# Fitting a nanobody to a bacterial phosphatase

The surface this nanobody covers is built from several helical stretches and their neighboring loops, with aromatic and aliphatic side chains set among polar and charged ones. It belongs to a protein phosphatase 2C domain-containing protein from Pseudomonadota. All structures and effects of sequence changes described here are computed, not measured.

Target sequence: MATVSNHWRVFGASVTGKAHLDKDIPCQDAHAHAVVNGVLVAIVCDGAGSARYSEHGAQFVAAHAVQALAGRLEQGATVQDLQDGALAGTLAQIRAALDDIASAANATLDDYASTVVGVVMGKDSGFFFHLGDGLGVAQLGDGGELISLPANGEYANETYFISGERWREQLRLLAIPQAVRGVVLMSDGCMPFAMSKNNASLYAPFMDAVQGYLRTVDSVESGNAALASTLADPRTHQITGDDKTLLLALRT

Starting nanobody: QVQLQESGGGLVQAGGSLRLSCAASGTIISNANTGWYRQAPGKERELVASILFNGLIYYADSVKGRFTISRDNAKNTVYLQMNSLKPEDTAVYYCAVFPLGSRRDRDSNAYWGQGTQVTVSS

Predicted complex (target, then binder):
Amino acid sequence: MATVSNHWRVFGASVTGKAHLDKDIPCQDAHAHAVVNGVLVAIVCDGAGSARYSEHGAQFVAAHAVQALAGRLEQGATVQDLQDGALAGTLAQIRAALDDIASAANATLDDYASTVVGVVMGKDSGFFFHLGDGLGVAQLGDGGELISLPANGEYANETYFISGERWREQLRLLAIPQAVRGVVLMSDGCMPFAMSKNNASLYAPFMDAVQGYLRTVDSVESGNAALASTLADPRTHQITGDDKTLLLALRT
Amino acid sequence: QVQLQESGGGLVQAGGSLRLSCAASGTIISNANTGWYRQAPGKERELVASILFNGLIYYADSVKGRFTISRDNAKNTVYLQMNSLKPEDTAVYYCAVFPLGSRRDRDSNAYWGQGTQVTVSS
Repeated sequence: MATVSNHWRVFGASVTGKAHLDKDIPCQDAHAHAVVNGVLVAIVCDGAGSARYSEHGAQFVAAHAVQALAGRLEQGATVQDLQDGALAGTLAQIRAALDDIASAANATLDDYASTVVGVVMGKDSGFFFHLGDGLGVAQLGDGGELISLPANGEYANETYFISGERWREQLRLLAIPQAVRGVVLMSDGCMPFAMSKNNASLYAPFMDAVQGYLRTVDSVESGNAALASTLADPRTHQITGDDKTLLLALRT
Repeated sequence: QVQLQESGGGLVQAGGSLRLSCAASGTIISNANTGWYRQAPGKERELVASILFNGLIYYADSVKGRFTISRDNAKNTVYLQMNSLKPEDTAVYYCAVFPLGSRRDRDSNAYWGQGTQVTVSS
């Protein structure tokens, strides 16, 4: 079994939003990560509210994408190999597996609709991969930020999903051509807290406090619990009723 | 109209203590992210300590263990207790309040105090 090198401390939480709590609907967001020989693989998936199995779709995509990409890295794939096509090929295999699951359940792939925002990040280069309205931020060493903005269609309410027929042409990769201090991935429910106006930057009063605290915790488990408690705080309900997922990878 | 009044600054010997206060009116600090920032001459403003709306606290590495941020929601006031002061702590200290609100208004509605001078002599 390959030994996993840990150059990262990764925290994540997915919490059910007030709108879904009131209707006794489970959280439809999911997240997952792995670190393989110092390479971070992380993903946030947001299940479509209109899809009847979207929580299963989001969970399946998040878990299996990370597992499959980590496996490719363990077997010698480079970050560049993933960017050049192996990432898209892996997502195609996951989509095909979802289609098989849907058929066995007498459902369609659209019943498992989910967005994707993820990152593959090595020592000094990486990339975001993006379908839909999630958001990713790479925090650069010079204090700047590289942002993978929501990937939406022509209409304000058109959201790209991995289940879509045009998913391959809608998949956006964004290169990260340098080392980073950290990576943030989020579902759209976190943007009112975590992003400045027009998604121009991370919102420092929120993010500096959260990341600062997380650098001090004794364990990932306690950090994840604090993050979950922050996102689930009743004061957030008046800002947004959406499910909330925030993943923070801090370079150690 | 939102007003933030800082007080408690002054001249102090190295190793001494000061307590800064920021009394807010026209906004409720328990529904906001609040913090203390400082700016030394010729330097950019930096975050010293903050309290997130849910009570999570952050300290800059340069002040950790020496400074304590707190707030009193009943008095609508945030405090910074500064112990073991060093000459490098000399700066104008600003209270800032960032109401928890829509993304559209968040940055344009940040509120800053006028600042209070802290001078630490060696």

Numbering runs sequentially along each chain and follows no antibody scheme. Each mutant is built from, and compared with, the best design so far. The starting nanobody has no reliably modelled position on the target, so its contacts are unknown.

## 1. L100E

The binder's L100, in CDR3, trades a hydrophobic side chain for an acidic one. The mutant ranks worse than the start. Its placement is also uncertain, so no contact explains the drop.

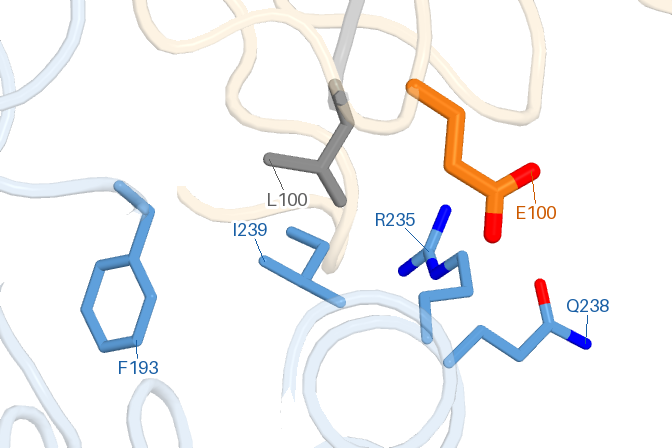
L100E with target F193, R235, Q238 and I239; in the close-ups, the old side chain is gray, the new one orange and target residues blue. Only one of the repeated predictions is pictured each time, with dashes for its possible hydrogen bonds; the text counts only contacts that most of the models share.

## 2. N54L

In CDR2, polar N54 becomes a leucine, which has no side-chain hydrogen bonding. This is predicted to impair binding, and the nanobody still has no dependable position.

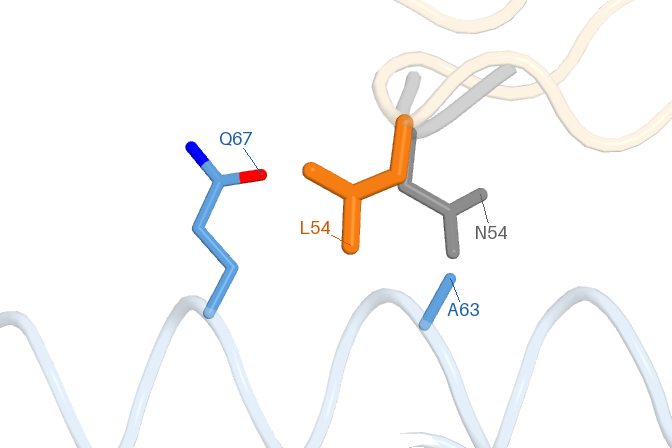
N54L with target A63 and Q67, the old binder superimposed on the new pose.

## 3. L100Y

Binder L100 now becomes a larger, aromatic tyrosine. The result scores below the start, with a pose too doubtful to say why.

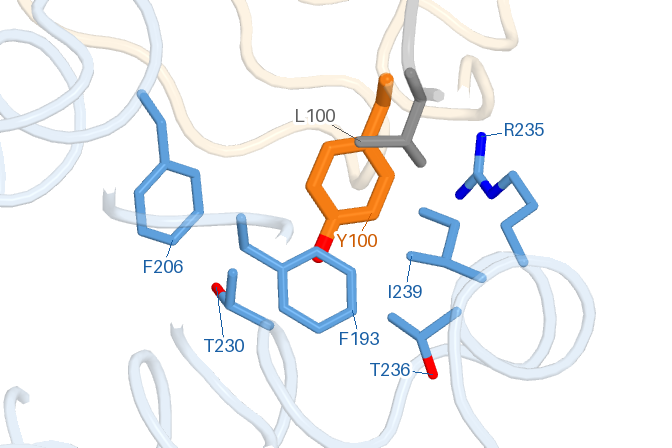
L100Y with target residues including F193, F206, R235 and I239.

## 4. L52R

A long, positive arginine replaces L52 in CDR2. The mutant is expected to be a weaker binder, and its contacts remain unresolved.

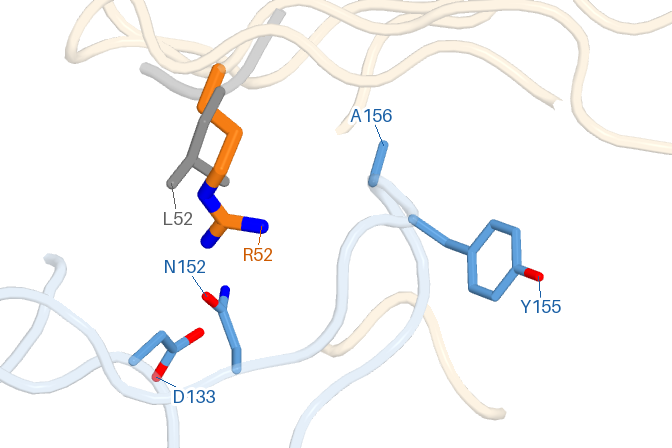
L52R with target D133, N152, Y155 and A156, the old binder superimposed on the new pose.

## 5. N54K

Lysine puts a positive charge in place of the binder's neutral N54. Like leucine here, it ranks worse and yields no trustworthy interface.

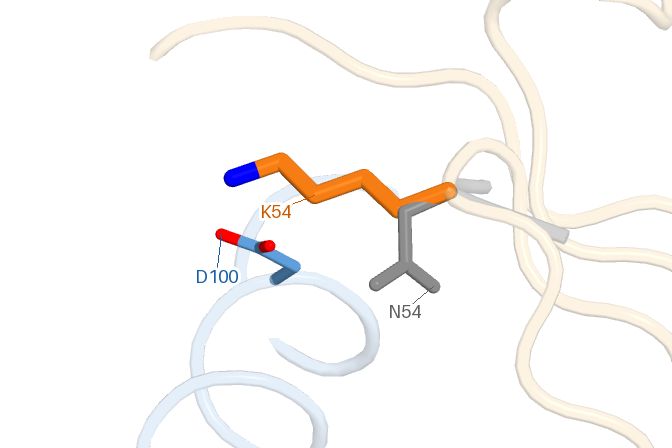
N54K with target D100, the old binder superimposed on the new pose.

## 6. L56R

Another CDR2 leucine, L56, becomes arginine. The substitution is expected to reduce affinity, again without a firm pose to interpret.

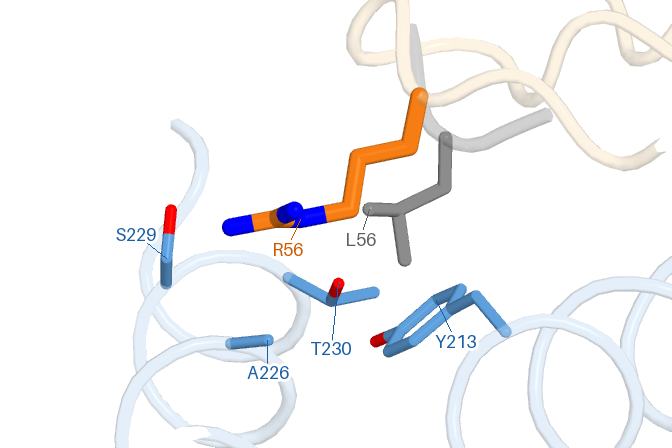
L56R with target Y213, A226, S229 and T230.

## 7. N33W, S50F and R106I

Three polar or charged residues, in CDR1, CDR2 and CDR3 respectively, turn hydrophobic. Together they score below the start. The placement stays uncertain, and no single substitution can be blamed.

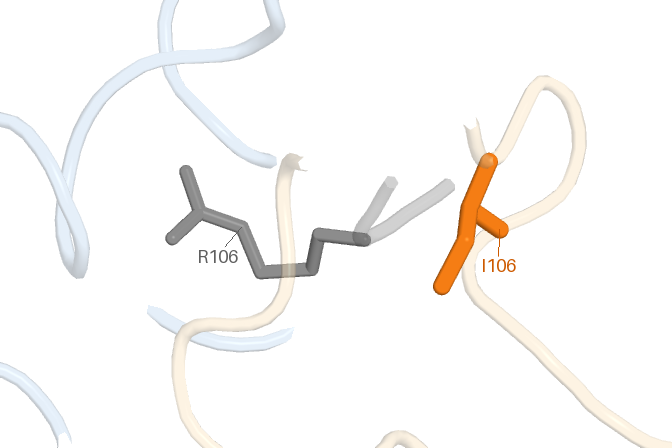
R106I, with the old binder superimposed on the new pose and no target residue near enough to draw.

## 8. N33R

CDR1's N33 changes alone, to arginine. The prediction is for weaker binding, with no reliable contacts to explain it. The starting sequence remains the best design so far.

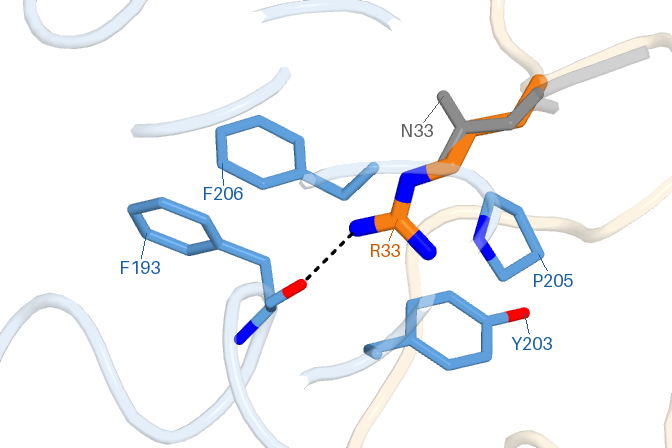
N33R with target F193, Y203, P205 and F206.

## 9. A110E

Small A110 in CDR3, whose contacts are likewise unknown, becomes glutamate. This mutant ranks far better and becomes the best design so far.

There is now a pose to read, in which E110 hydrogen-bonds to target Y203. A carboxylate is a good acceptor for a tyrosine hydroxyl, and alanine's methyl group cannot do that job. The bond may anchor CDR3 and help the other loops settle.

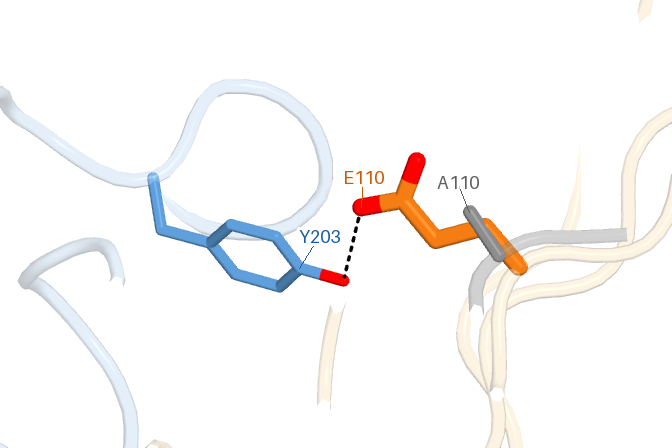
A110E with target Y203.

## 10. L100V

With E110 in place, binder L100 rests against target R235 and I239. Shortening it to valine is predicted to impair binding severely, so leucine stays.

The pose becomes unreliable again. Leucine may offer the right reach and shape for I239 and the aliphatic stem of R235. That would also fit the losses with glutamate and tyrosine, although those came before A110E.

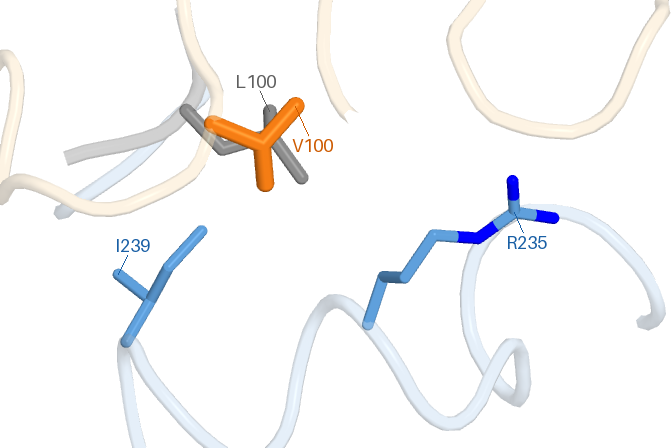
L100V with target R235 and I239.

## 11. F53I, N54T and L100A

In CDR2, F53 lies against target F206, T230, D233, R235 and T236, and its backbone hydrogen-bonds to R235. N54 touches and hydrogen-bonds to T230, while L100 meets R235 and I239. The triple mutant scores far below the best design so far and is dropped.

The nanobody adopts a different pose. I53 moves to target Y213 and A226, T54 contacts V210 and Y213 while still bonding to T230, and A100 only grazes S229. Shrinking two hydrophobic side chains near R235 plausibly undermines the original fit, though the three effects cannot be separated.

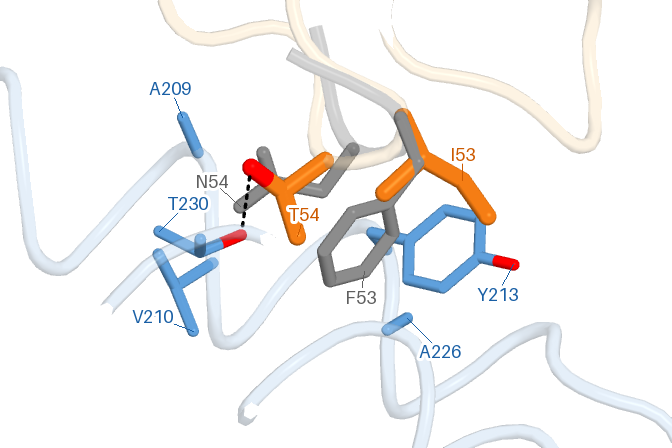
F53I and N54T with target A209, V210, Y213, A226 and T230, the old binder superimposed on the new pose.

## 12. N31D

CDR1's N31 just brushes target R235. Swapping it for aspartate is expected to enhance affinity, and the substitution is carried forward.

D31 makes equally light contact, so packing does not explain the gain. The likely reason is a negative charge near the positive arginine, since attraction between charges needs no close fit.

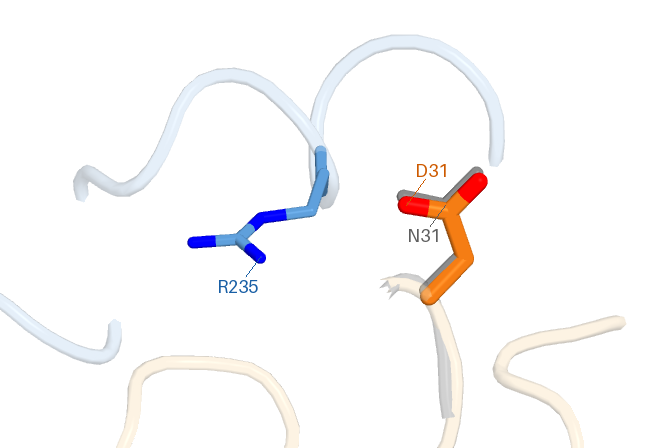
N31D with target R235.

## 13. N54S, G101L and R104Q

Binder N54 touches and hydrogen-bonds to target T230. In CDR3, G101 skims P192 and I239, and R104 skims K197. The combination is predicted to improve binding, and all three substitutions join the best design so far.

S54 keeps the T230 bond and also contacts D233. L101 only brushes I239, and Q104 has no lasting target contact. Elsewhere, binder D31 gains a salt bridge with R235 and R103 gains a hydrogen bond to the backbone of target S196, while R106 loses its packing against F193. A snugger serine may help, as may removing a positive charge near K197, but neither is tested alone.

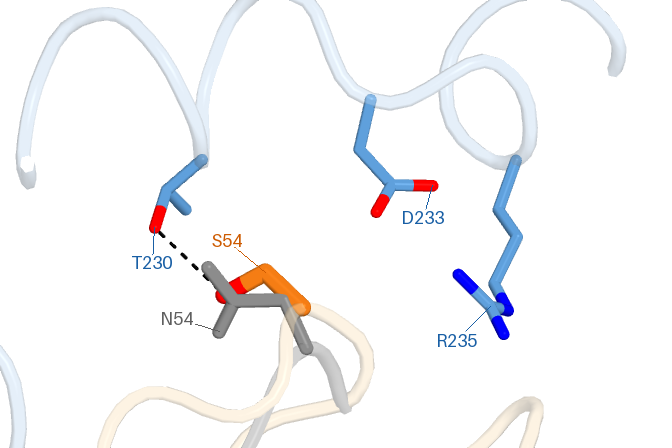
N54S with target T230, D233 and R235.

## 14. Y58Q

The ring of Y58 in CDR2 sits against target A209 and G212. With glutamine instead, the design ranks about the same, and tyrosine is retained.

Q58 covers both residues and adds a hydrogen bond to the backbone of target D208. The ring appears dispensable, perhaps because the new bond offsets its loss.

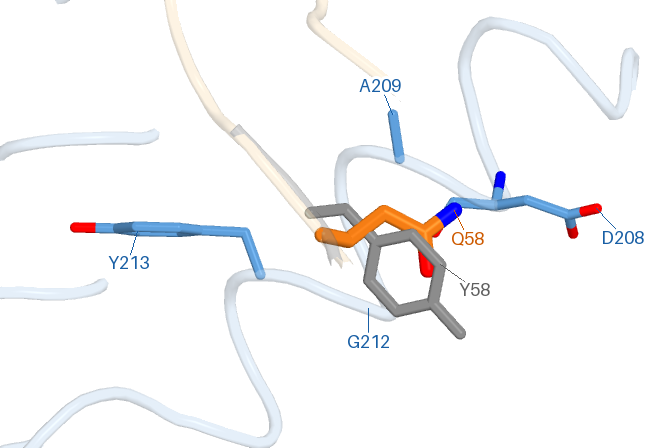
Y58Q with target D208, A209, G212 and Y213.

## 15. L52Y, Y58F and R103I

Binder L52 contacts target F206 and A209, and Y58 contacts A209 and G212. CDR3's R103 lies along M191 and P192, hydrogen-bonding to N199 and the S196 backbone. This mutant is expected to be a much weaker binder and is not kept.

Y52 keeps leucine's contacts, adds V210 and bonds to the backbones of F206 and V210, while F58 extends its contacts to Y213. However, I103 merely rests against M195 and S196, without arginine's hydrogen bonds. Binder F53 also loses F206, and E110 loses its bond to Y203. Those losses probably outweigh the additions, though no one substitution is shown to be responsible.

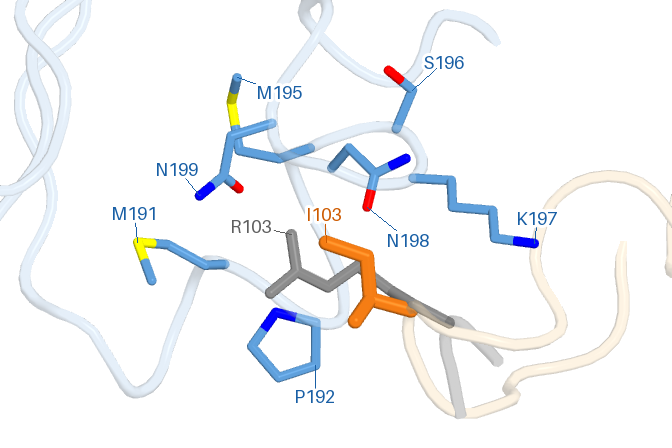
R103I with target residues including M191, P192, M195, S196 and N199.

## 16. L56I

Binder L56 leans on target Y213. Its isomer isoleucine leaves predicted binding essentially unchanged, so leucine remains.

I56 keeps Y213 and adds A226, and binder D31 now also nestles against R235. Either hydrophobic side chain seems to suit the tyrosine ring, and the extra contacts bring no clear benefit.

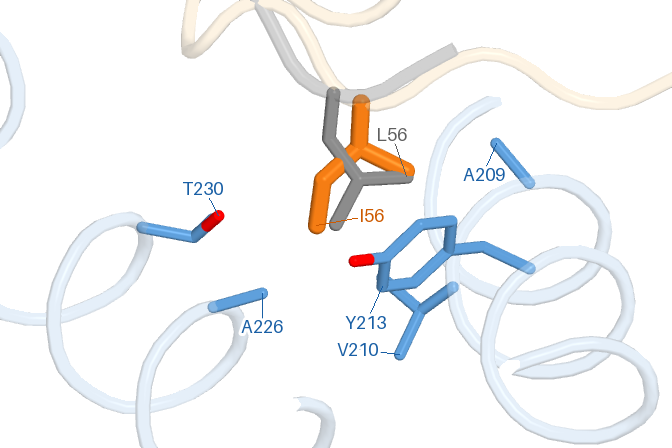
L56I with target A209, V210, Y213, A226 and T230.

## What this target wants from a binder

The best design overall is mutant 13, carrying N31D, N54S, G101L, R104Q and A110E. It ranks far better than the start and has a confidently predicted interface.

Final nanobody: QVQLQESGGGLVQAGGSLRLSCAASGTIISDANTGWYRQAPGKERELVASILFSGLIYYADSVKGRFTISRDNAKNTVYLQMNSLKPEDTAVYYCAVFPLLSRQDRDSNEYWGQGTQVTVSS

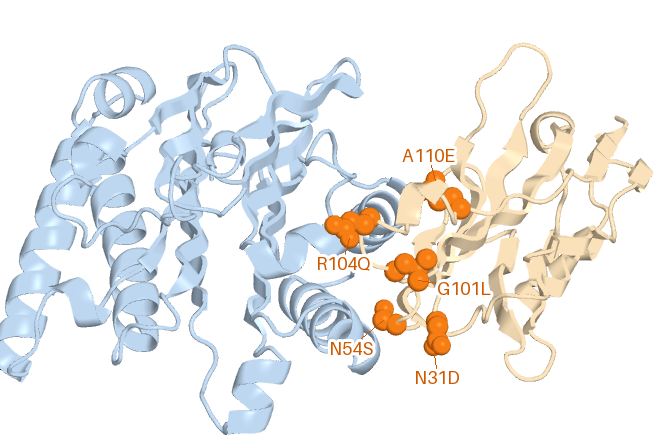
The final complex, with the target pale blue, the binder pale orange and side chains that differ from the start as orange spheres.

The predictions favor acidic side chains at two binder positions: E110 to accept a hydrogen bond from target Y203, and D31 to pair with R235. Both gains come from single substitutions, and E110's is the larger.

Between them, the modelled interface is largely hydrophobic. Binder L52 and F53 cover target F206, F98 meets P205, and L100 contacts F193 and R235. Position 56 takes leucine or isoleucine against Y213, and position 58 takes tyrosine or glutamine.

Polar side chains complete the fit. Binder S54 bonds to target T230 and framework K64 to T216, while R103 and R106 bond to the stretch from P192 to N199, mostly through its backbone. These roles rest mainly on the modelled structure, as none is tested alone in this pose.

Above all, the predictions argue against replacing L100. They also disfavor, on the weaker evidence of uncertain poses, arginine at 33, 52 or 56 and leucine or lysine at 54. Added contacts appear to be of little use when they cost the hydrogen bonds that hold CDR3 in place.